The target is a winged helix-turn-helix domain-containing protein from Francisella.

Target sequence: MNDHKVILDNQEIHLSKKEISILSYLVRHSGKLVMQNAILHEVWGDCYGDEVQYLRVYIGQLRKKFSACKKQPLIVTENAIGHRFIPAD

Starting nanobody, numbered sequentially along the chain: QVQLVESGGGLVQAGGSLRLSCAASGFTDIILSEYWYRQAPGKEREWVAAIDVILGGTRYADSVKGRFTISRDNAKNTVYLQMNSLKPEDTAVYYCNVELLLSTFRIRNYWGQGTQVTVSA

Co-folded model of the target and the binder:
Amino acid sequence: MNDHKVILDNQEIHLSKKEISILSYLVRHSGKLVMQNAILHEVWGDCYGDEVQYLRVYIGQLRKKFSACKKQPLIVTENAIGHRFIPAD
Amino acid sequence: QVQLVESGGGLVQAGGSLRLSCAASGFTDIILSEYWYRQAPGKEREWVAAIDVILGGTRYADSVKGRFTISRDNAKNTVYLQMNSLKPEDTAVYYCNVELLLSTFRIRNYWGQGTQVTVSA
Repeated sequence: MNDHKVILDNQEIHLSKKEISILSYLVRHSGKLVMQNAILHEVWGDCYGDEVQYLRVYIGQLRKKFSACKKQPLIVTENAIGHRFIPAD
Repeated sequence: QVQLVESGGGLVQAGGSLRLSCAASGFTDIILSEYWYRQAPGKEREWVAAIDVILGGTRYADSVKGRFTISRDNAKNTVYLQMNSLKPEDTAVYYCNVELLLSTFRIRNYWGQGTQVTVSA
């Protein structure tokens, strides 16, 4: 299956392969700024173009999916620099 | 609770083959990666092979490239290590390791108890 269901706060959330890969990379570095290019190389490999736009879309999708949680984790963006995962307690 | 059950170890002559299996169960979390490690007597545990379950890549330690192949049956949550052209220096306890993304947004690794591989000259 290309997508995977995750139970958060007793709610089922559906994540694509790209969402899982981005999320897991950010979670490995919880609390720390992860550079945009590091995420791109980890998830897309060699990047030559517009994958920054794809990353922004996936980050937005993750935020929207987390908004269904009572204790939602946060992804904090530092524009043009990177992203940071802040776990819920 | 997470359970990892390794099997397929044994005694084999140099040049022979073995196939190790590791069945993972007892969880609903997302498997991110699976690994094989080995530890010979008196030595530190060393990495042997990895499979990225999400994106599909495989990687191998230089000492086993071309001889060992990691693969996976996603339906059974079972990872395999096909070991060909075995050498006495491959003698070790082989451990599987599963890396999970937990529903609490934490990543944890779980180890099996290991299976003995002995390669006689």

None of these binders has been made or tested, so every structure and binding effect is a computed prediction.

## Design 1: L55->E

Q: Does the L55->E variant, altered in the binder's CDR2 loop, show enhanced predicted affinity over the starting design?

A: No, comparable. Leucine rests against target S21, whereas glutamate hydrogen-bonds to it and forms a salt bridge with target K18. The cost of taking a charge out of water may offset these gains. The starting design stays.

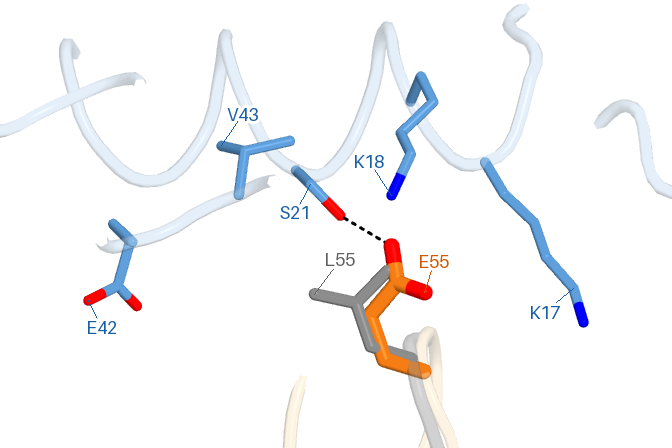
L55->E near target K17, K18 and S21, with the old side chain gray, the new one orange and target residues blue. Each close-up shows one of several predicted models, with close polar atoms joined by dashes; the text goes by what most predictions agree on, which may be fewer bonds.

## Design 2: L55->E, T104->G, F105->L

Q: Does combining L55->E with T104->G and F105->L in CDR3 undermine what the starting design does well?

A: No, it is predicted to build on it. E55 again engages target K18 and S21. G104 grazes target I7 and L8, where threonine had no lasting contact. F105 lay against target L8, L23, F66, P73 and F85, and the smaller leucine meets V6, F66 and F85.

Nearby, binder S103 gains packing and a backbone hydrogen bond with target I7, and binder L101 picks up target V6 as binder I30 loses it. CDR3 may settle more closely along this strand, though no single mutation can take the credit. All three are carried forward.

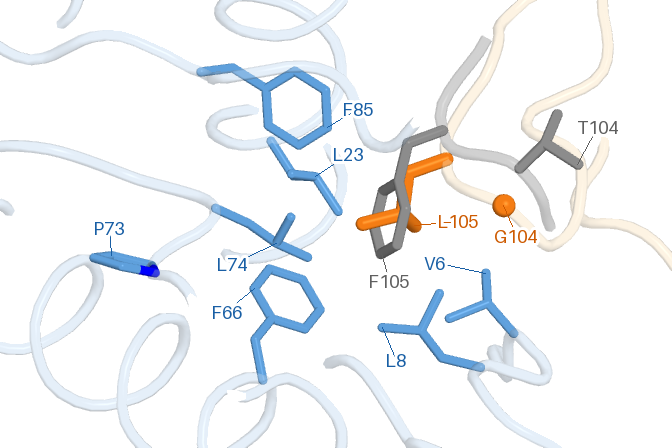
F105->L and T104->G, with target V6, L8, F66 and F85.

## Design 3: E99->P

Q: Would you expect E99->P in CDR3 to destabilise the binder–target complex?

A: Yes, the complex is likely destabilised severely. E99 forms a salt bridge with R28 on a target helix, and the variant has no reliable placement. Proline removes the charge and constrains the backbone, and either could matter.

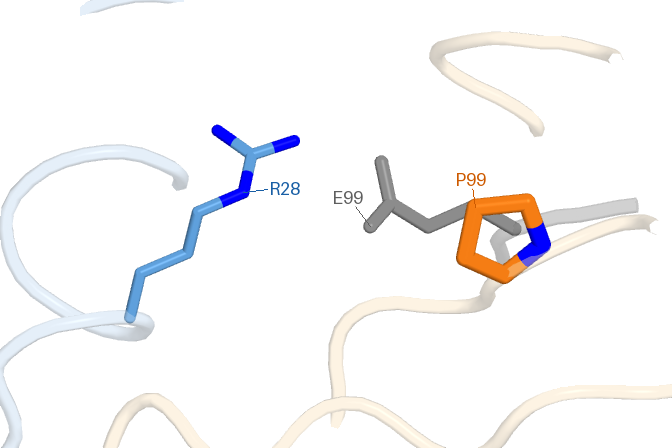
E99->P overlaid on the earlier pose, beside target R28.

## Design 4: L105->D

Q: Does the L105->D variant show enhanced predicted affinity over the best design so far?

A: No, greatly diminished. Leucine sits against target V6, F66 and F85, while aspartate yields no convincing complex. Burying a charge among these hydrophobic side chains is probably too costly.

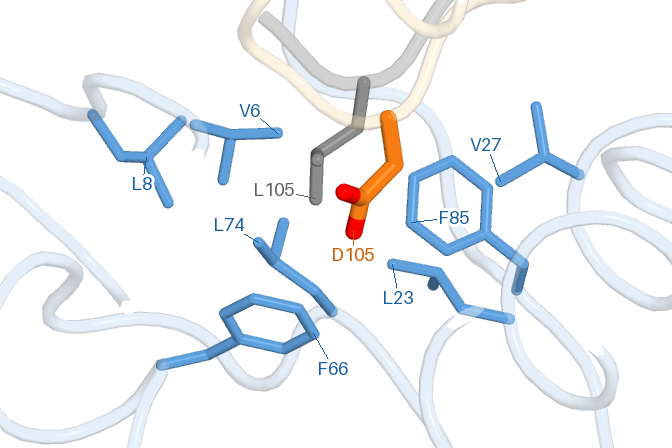
L105->D overlaid on the earlier pose, among target V6, L8, F66 and F85.

## Design 5: S33->N

Q: Does S33->N in CDR1 undermine what the best design so far does well?

A: No, it builds on it, with better predicted binding. Serine has no persistent target contact, and the longer asparagine only brushes target R28, which hardly explains the gain. N33 is kept.

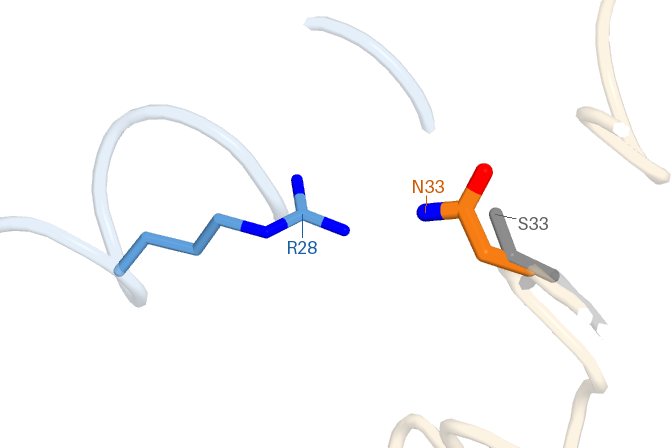
S33->N beside target R28.

## Design 6: D52->N

Q: Would you expect D52->N in CDR2 to destabilise the complex?

A: No, the complex is likely stabilised. Neither residue holds a contact with the target, so the cause is unclear. Removing a negative charge might favor the loop's bound shape. N52 joins the best design so far.

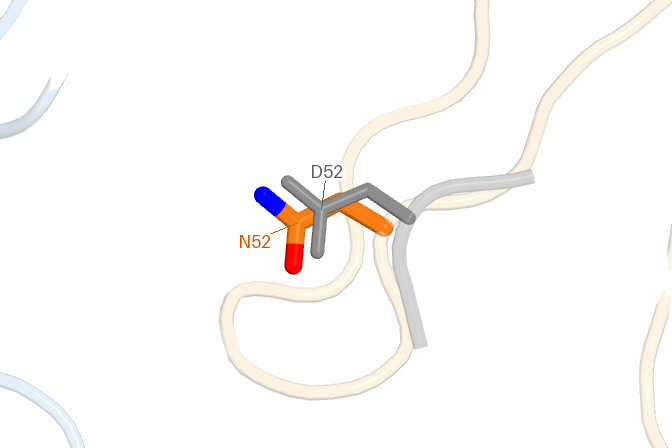
D52->N, with no target residue close enough to draw.

## Design 7: L105->Y

Q: Does the L105->Y variant show enhanced predicted affinity?

A: No, sharply diminished. In the best design so far, L105 now reaches target V6, L8, L23, F66, P73 and F85. Tyrosine loses V6 and L23. Binder I30 and L101 also let go of target K5 and V6 respectively, and binder I31 loses its backbone hydrogen bond to target N2. Since phenylalanine fits here in the starting design, the trouble may be the hydroxyl, or a ring's bulk within the altered loop.

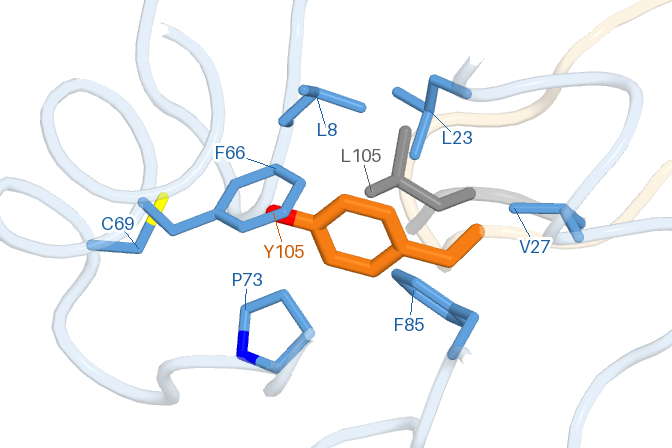
L105->Y among target L8, L23, F66, P73 and F85.

## Design 8: I31->P, S103->N, I107->T

Q: Do I31->P in CDR1 and S103->N and I107->T in CDR3 undermine the existing interface?

A: Yes, they are predicted to undermine it badly, leaving no dependable pose. Binder I31 and S103 pack against and hydrogen-bond to target N2 and I7 respectively, while I107 lies on target S24, V27 and R28. Proline lacks a backbone NH, asparagine changes hydrogen-bond reach, and threonine offers less hydrophobic surface, but their effects cannot be separated.

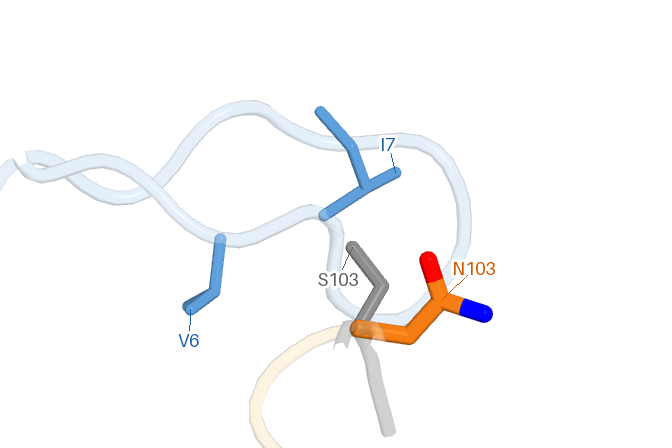
S103->N overlaid on the earlier pose, beside target V6 and I7.

## Design 9: E55->M, L101->I, I107->F

Q: Would you expect E55->M, L101->I and I107->F together to destabilise the complex?

A: Yes, the complex is likely far less stable, and the pose shifts. Methionine gives up the salt bridge to target K18 and the hydrogen bond to S21, packing instead against K18, I22, V43, W44 and Y58. Binder residue 101 moves from target V6 to I20, and F107 keeps target S24 and R28 but loses V27.

Binder I30 trades target K5 and I20 for K17, binder L32 and N52 pick up target S21, and binder I31 loses its hydrogen bond to target N2. The new contacts apparently cannot make up for the old arrangement, whichever mutation displaces it.

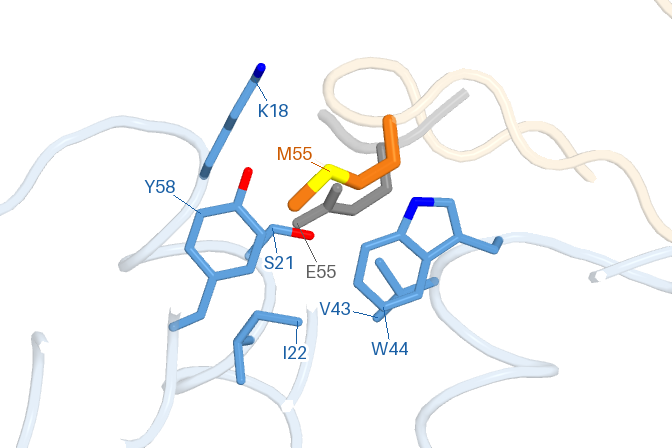
E55->M near target K18, I22, V43, W44 and Y58, with the old binder overlaid on the new pose.

## Design 10: L32->F

Q: Does the CDR1 variant L32->F show enhanced predicted affinity?

A: No, much diminished. Leucine lies against S24 on a target helix, and with phenylalanine the binder cannot be placed with confidence. The space may be too tight for a rigid ring.

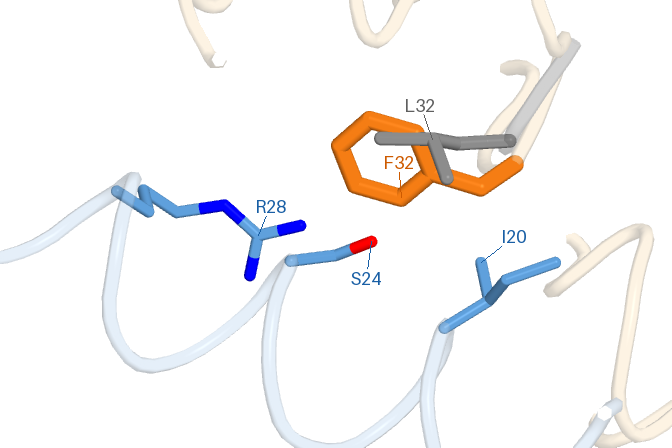
L32->F near target I20, S24 and R28.

## Design 11: G104->P

Q: Does G104->P undermine what CDR3 already does well?

A: No, it is predicted to keep pace. Both residues only skim target I7 and L8, and the tolerance of proline suggests that glycine's flexibility is not essential. With no clear gain, G104 stays.

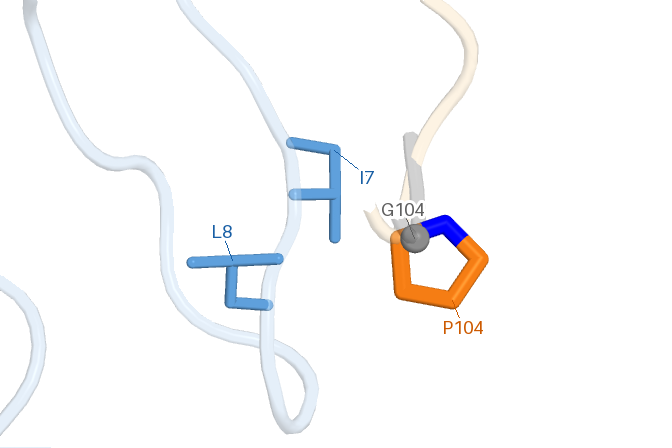
G104->P beside target I7 and L8.

## Design 12: I54->V

Q: Would you expect I54->V in CDR2 to destabilise the complex?

A: No, stability likely stays about the same. Valine is a carbon shorter but still packs against target K17 and I20, so that carbon seems dispensable. The best design so far retains I54.

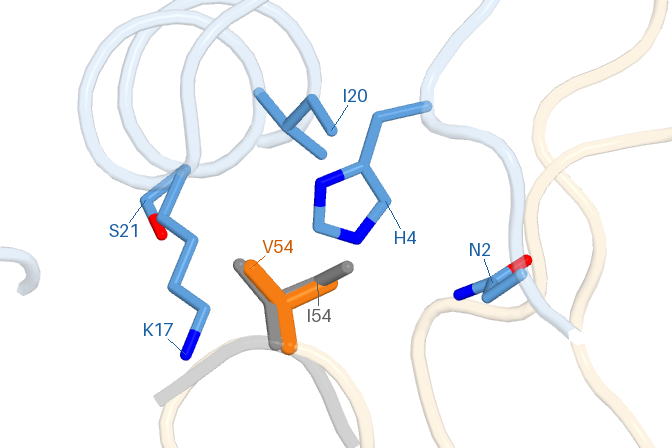
I54->V near target K17, I20 and S21.

## Design 13: I107->M

Q: Does the I107->M variant show enhanced predicted affinity?

A: No, diminished. Methionine keeps target V27 and R28 but loses S24, and binder L101 slips off target V6. Compact, branched isoleucine probably fits this helix face better than a long, flexible chain.

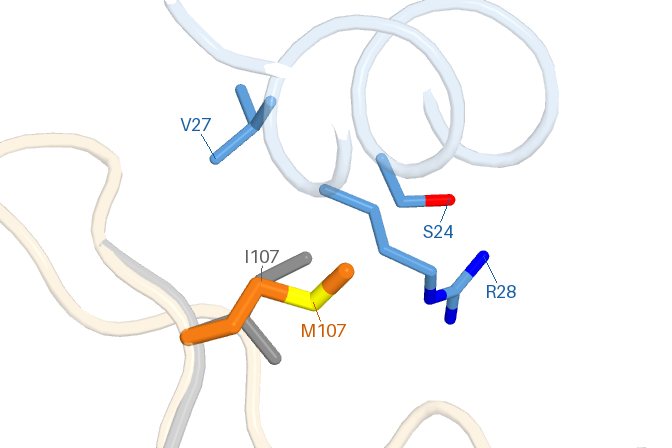
I107->M against target S24, V27 and R28.

## Design 14: E99->Q

Q: Does E99->Q undermine what the best design so far does well?

A: Yes, it is predicted to undermine it severely, and no trustworthy pose emerges. Glutamine is about the size of glutamate but cannot form the salt bridge with target R28. Together with E99->P, this points to the negative charge as the important feature.

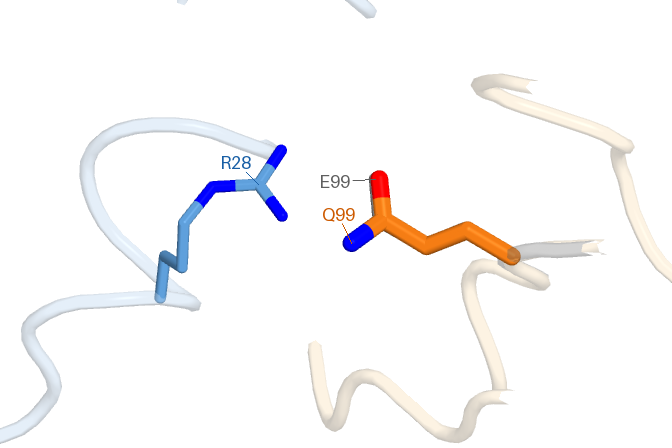
E99->Q overlaid on the earlier pose, beside target R28.

## Design 15: L105->N

Q: Would you expect L105->N to destabilise the complex?

A: Yes, the complex is likely destabilised greatly. Leucine occupies the hydrophobic pocket around target L8, L23, F66 and F85, whereas asparagine leaves the binder's position uncertain. Asparagine is neutral, so polarity even without aspartate's charge appears unwelcome here.

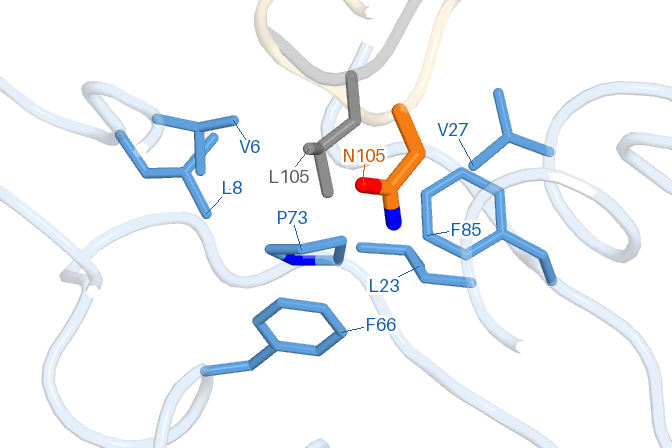
L105->N overlaid on the earlier pose, among target L8, L23, F66 and F85.

## Design 16: I31->N

Q: Does the I31->N variant show enhanced predicted affinity?

A: No, diminished. Isoleucine packs against target N2 and makes a backbone hydrogen bond with it, and asparagine sustains neither contact. Side-chain packing may be what holds the backbone in position to bond.

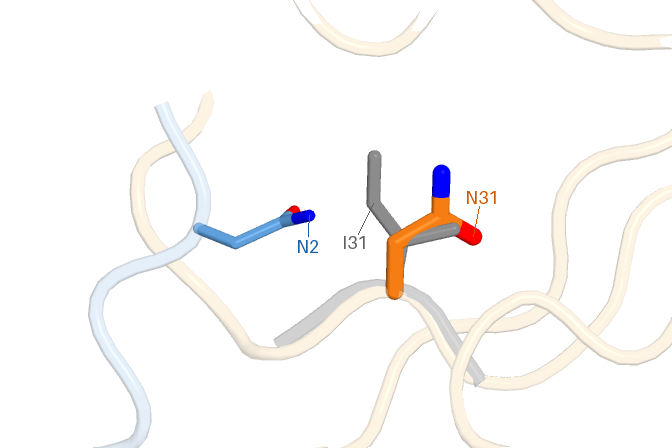
I31->N beside target N2.

## Design 17: I31->Y

Q: Does I31->Y undermine the binder's hold on the target?

A: Yes, predicted binding weakens. Tyrosine still leans on target N2, but the backbone hydrogen bond disappears. Packing alone seems insufficient, perhaps because the ring sets the loop at a different distance or angle.

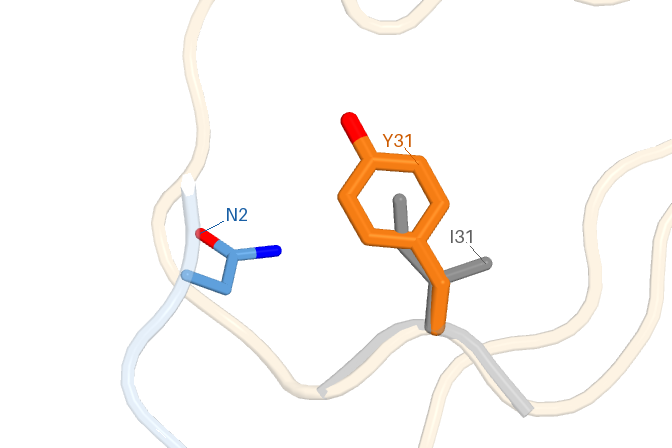
I31->Y beside target N2.

## Design 18: F27->I, I30->Y, R106->N

Q: Would you expect F27->I and I30->Y in CDR1, with R106->N in CDR3, to destabilise the complex?

A: Yes, the complex is likely much less stable, with no well-defined pose. Binder I30 nestles among target H4, K5, V6 and I20, where tyrosine might be crowded. Binder F27 has no sustained target contact and R106 just reaches target V27 and D89, but either could support its loop, so the blame cannot be assigned.

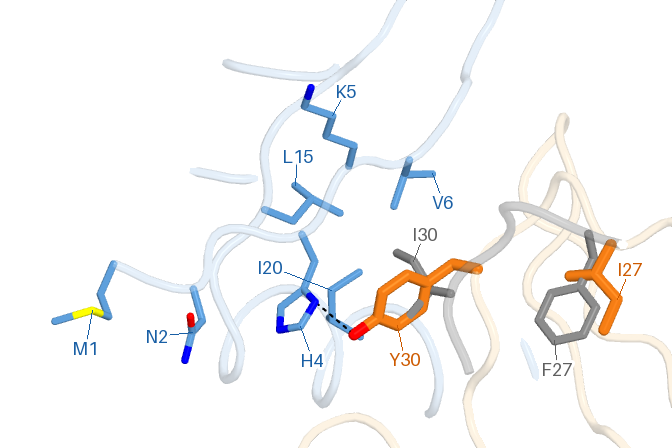
I30->Y and F27->I, with target H4, K5, V6 and I20.

## Design 19: I31->G

Q: Does the I31->G variant show enhanced predicted affinity over the best design so far?

A: No, greatly diminished. The packing and hydrogen bond with target N2 vanish, binder L101 loses target V6, and binder L105 loses target L23 and P73. Removing the side chain may loosen CDR1 enough to disturb CDR3, which would explain a larger loss than with asparagine or tyrosine.

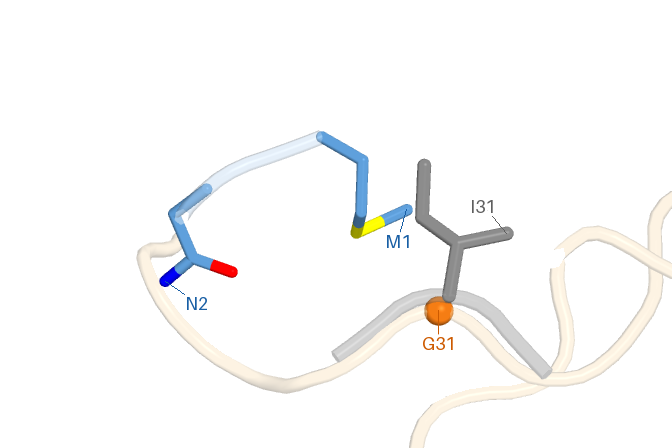
I31->G near target M1 and N2.

## What the target wants

The best design overall is design 6, carrying S33->N, D52->N, L55->E, T104->G and F105->L. It is predicted to bind far better than the starting nanobody, and its interface is modelled with confidence.

Final sequence: QVQLVESGGGLVQAGGSLRLSCAASGFTDIILNEYWYRQAPGKEREWVAAINVIEGGTRYADSVKGRFTISRDNAKNTVYLQMNSLKPEDTAVYYCNVELLLSGLRIRNYWGQGTQVTVSA

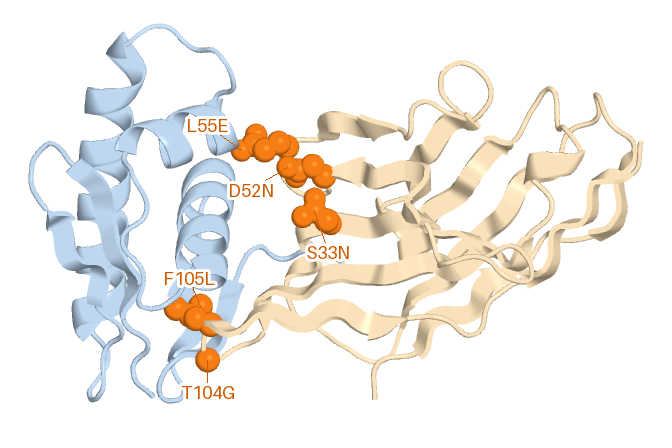
The final complex, with the target pale blue, the binder pale orange and side chains that differ from the start as orange spheres.

In CDR3, the predictions favor leucine at binder position 105, in the pocket formed by target V6, L8, L23, F66, P73 and F85. They also favor a negative charge at 99, facing target R28, and isoleucine at 107, against target S24, V27 and R28. Binder L101 and S103 line the target strand at V6 and I7, though neither is varied alone.

In CDR1, they favor aliphatic side chains: I31 at target N2, L32 at target S24 and, less certainly, I30 near target V6 and I20. There is more freedom at binder position 54 (isoleucine or valine), 55 (leucine or glutamate, in the starting design) and 104 (glycine or proline). Asparagines at 33 and 52 improve predicted binding with little or no direct contact.

The predictions argue against aspartate, asparagine or tyrosine at binder position 105, a neutral residue at 99, phenylalanine at 32, methionine at 107, and asparagine, tyrosine or especially glycine at 31. Overall, they favor snug aliphatic packing and a preserved salt bridge to target R28 over added bulk.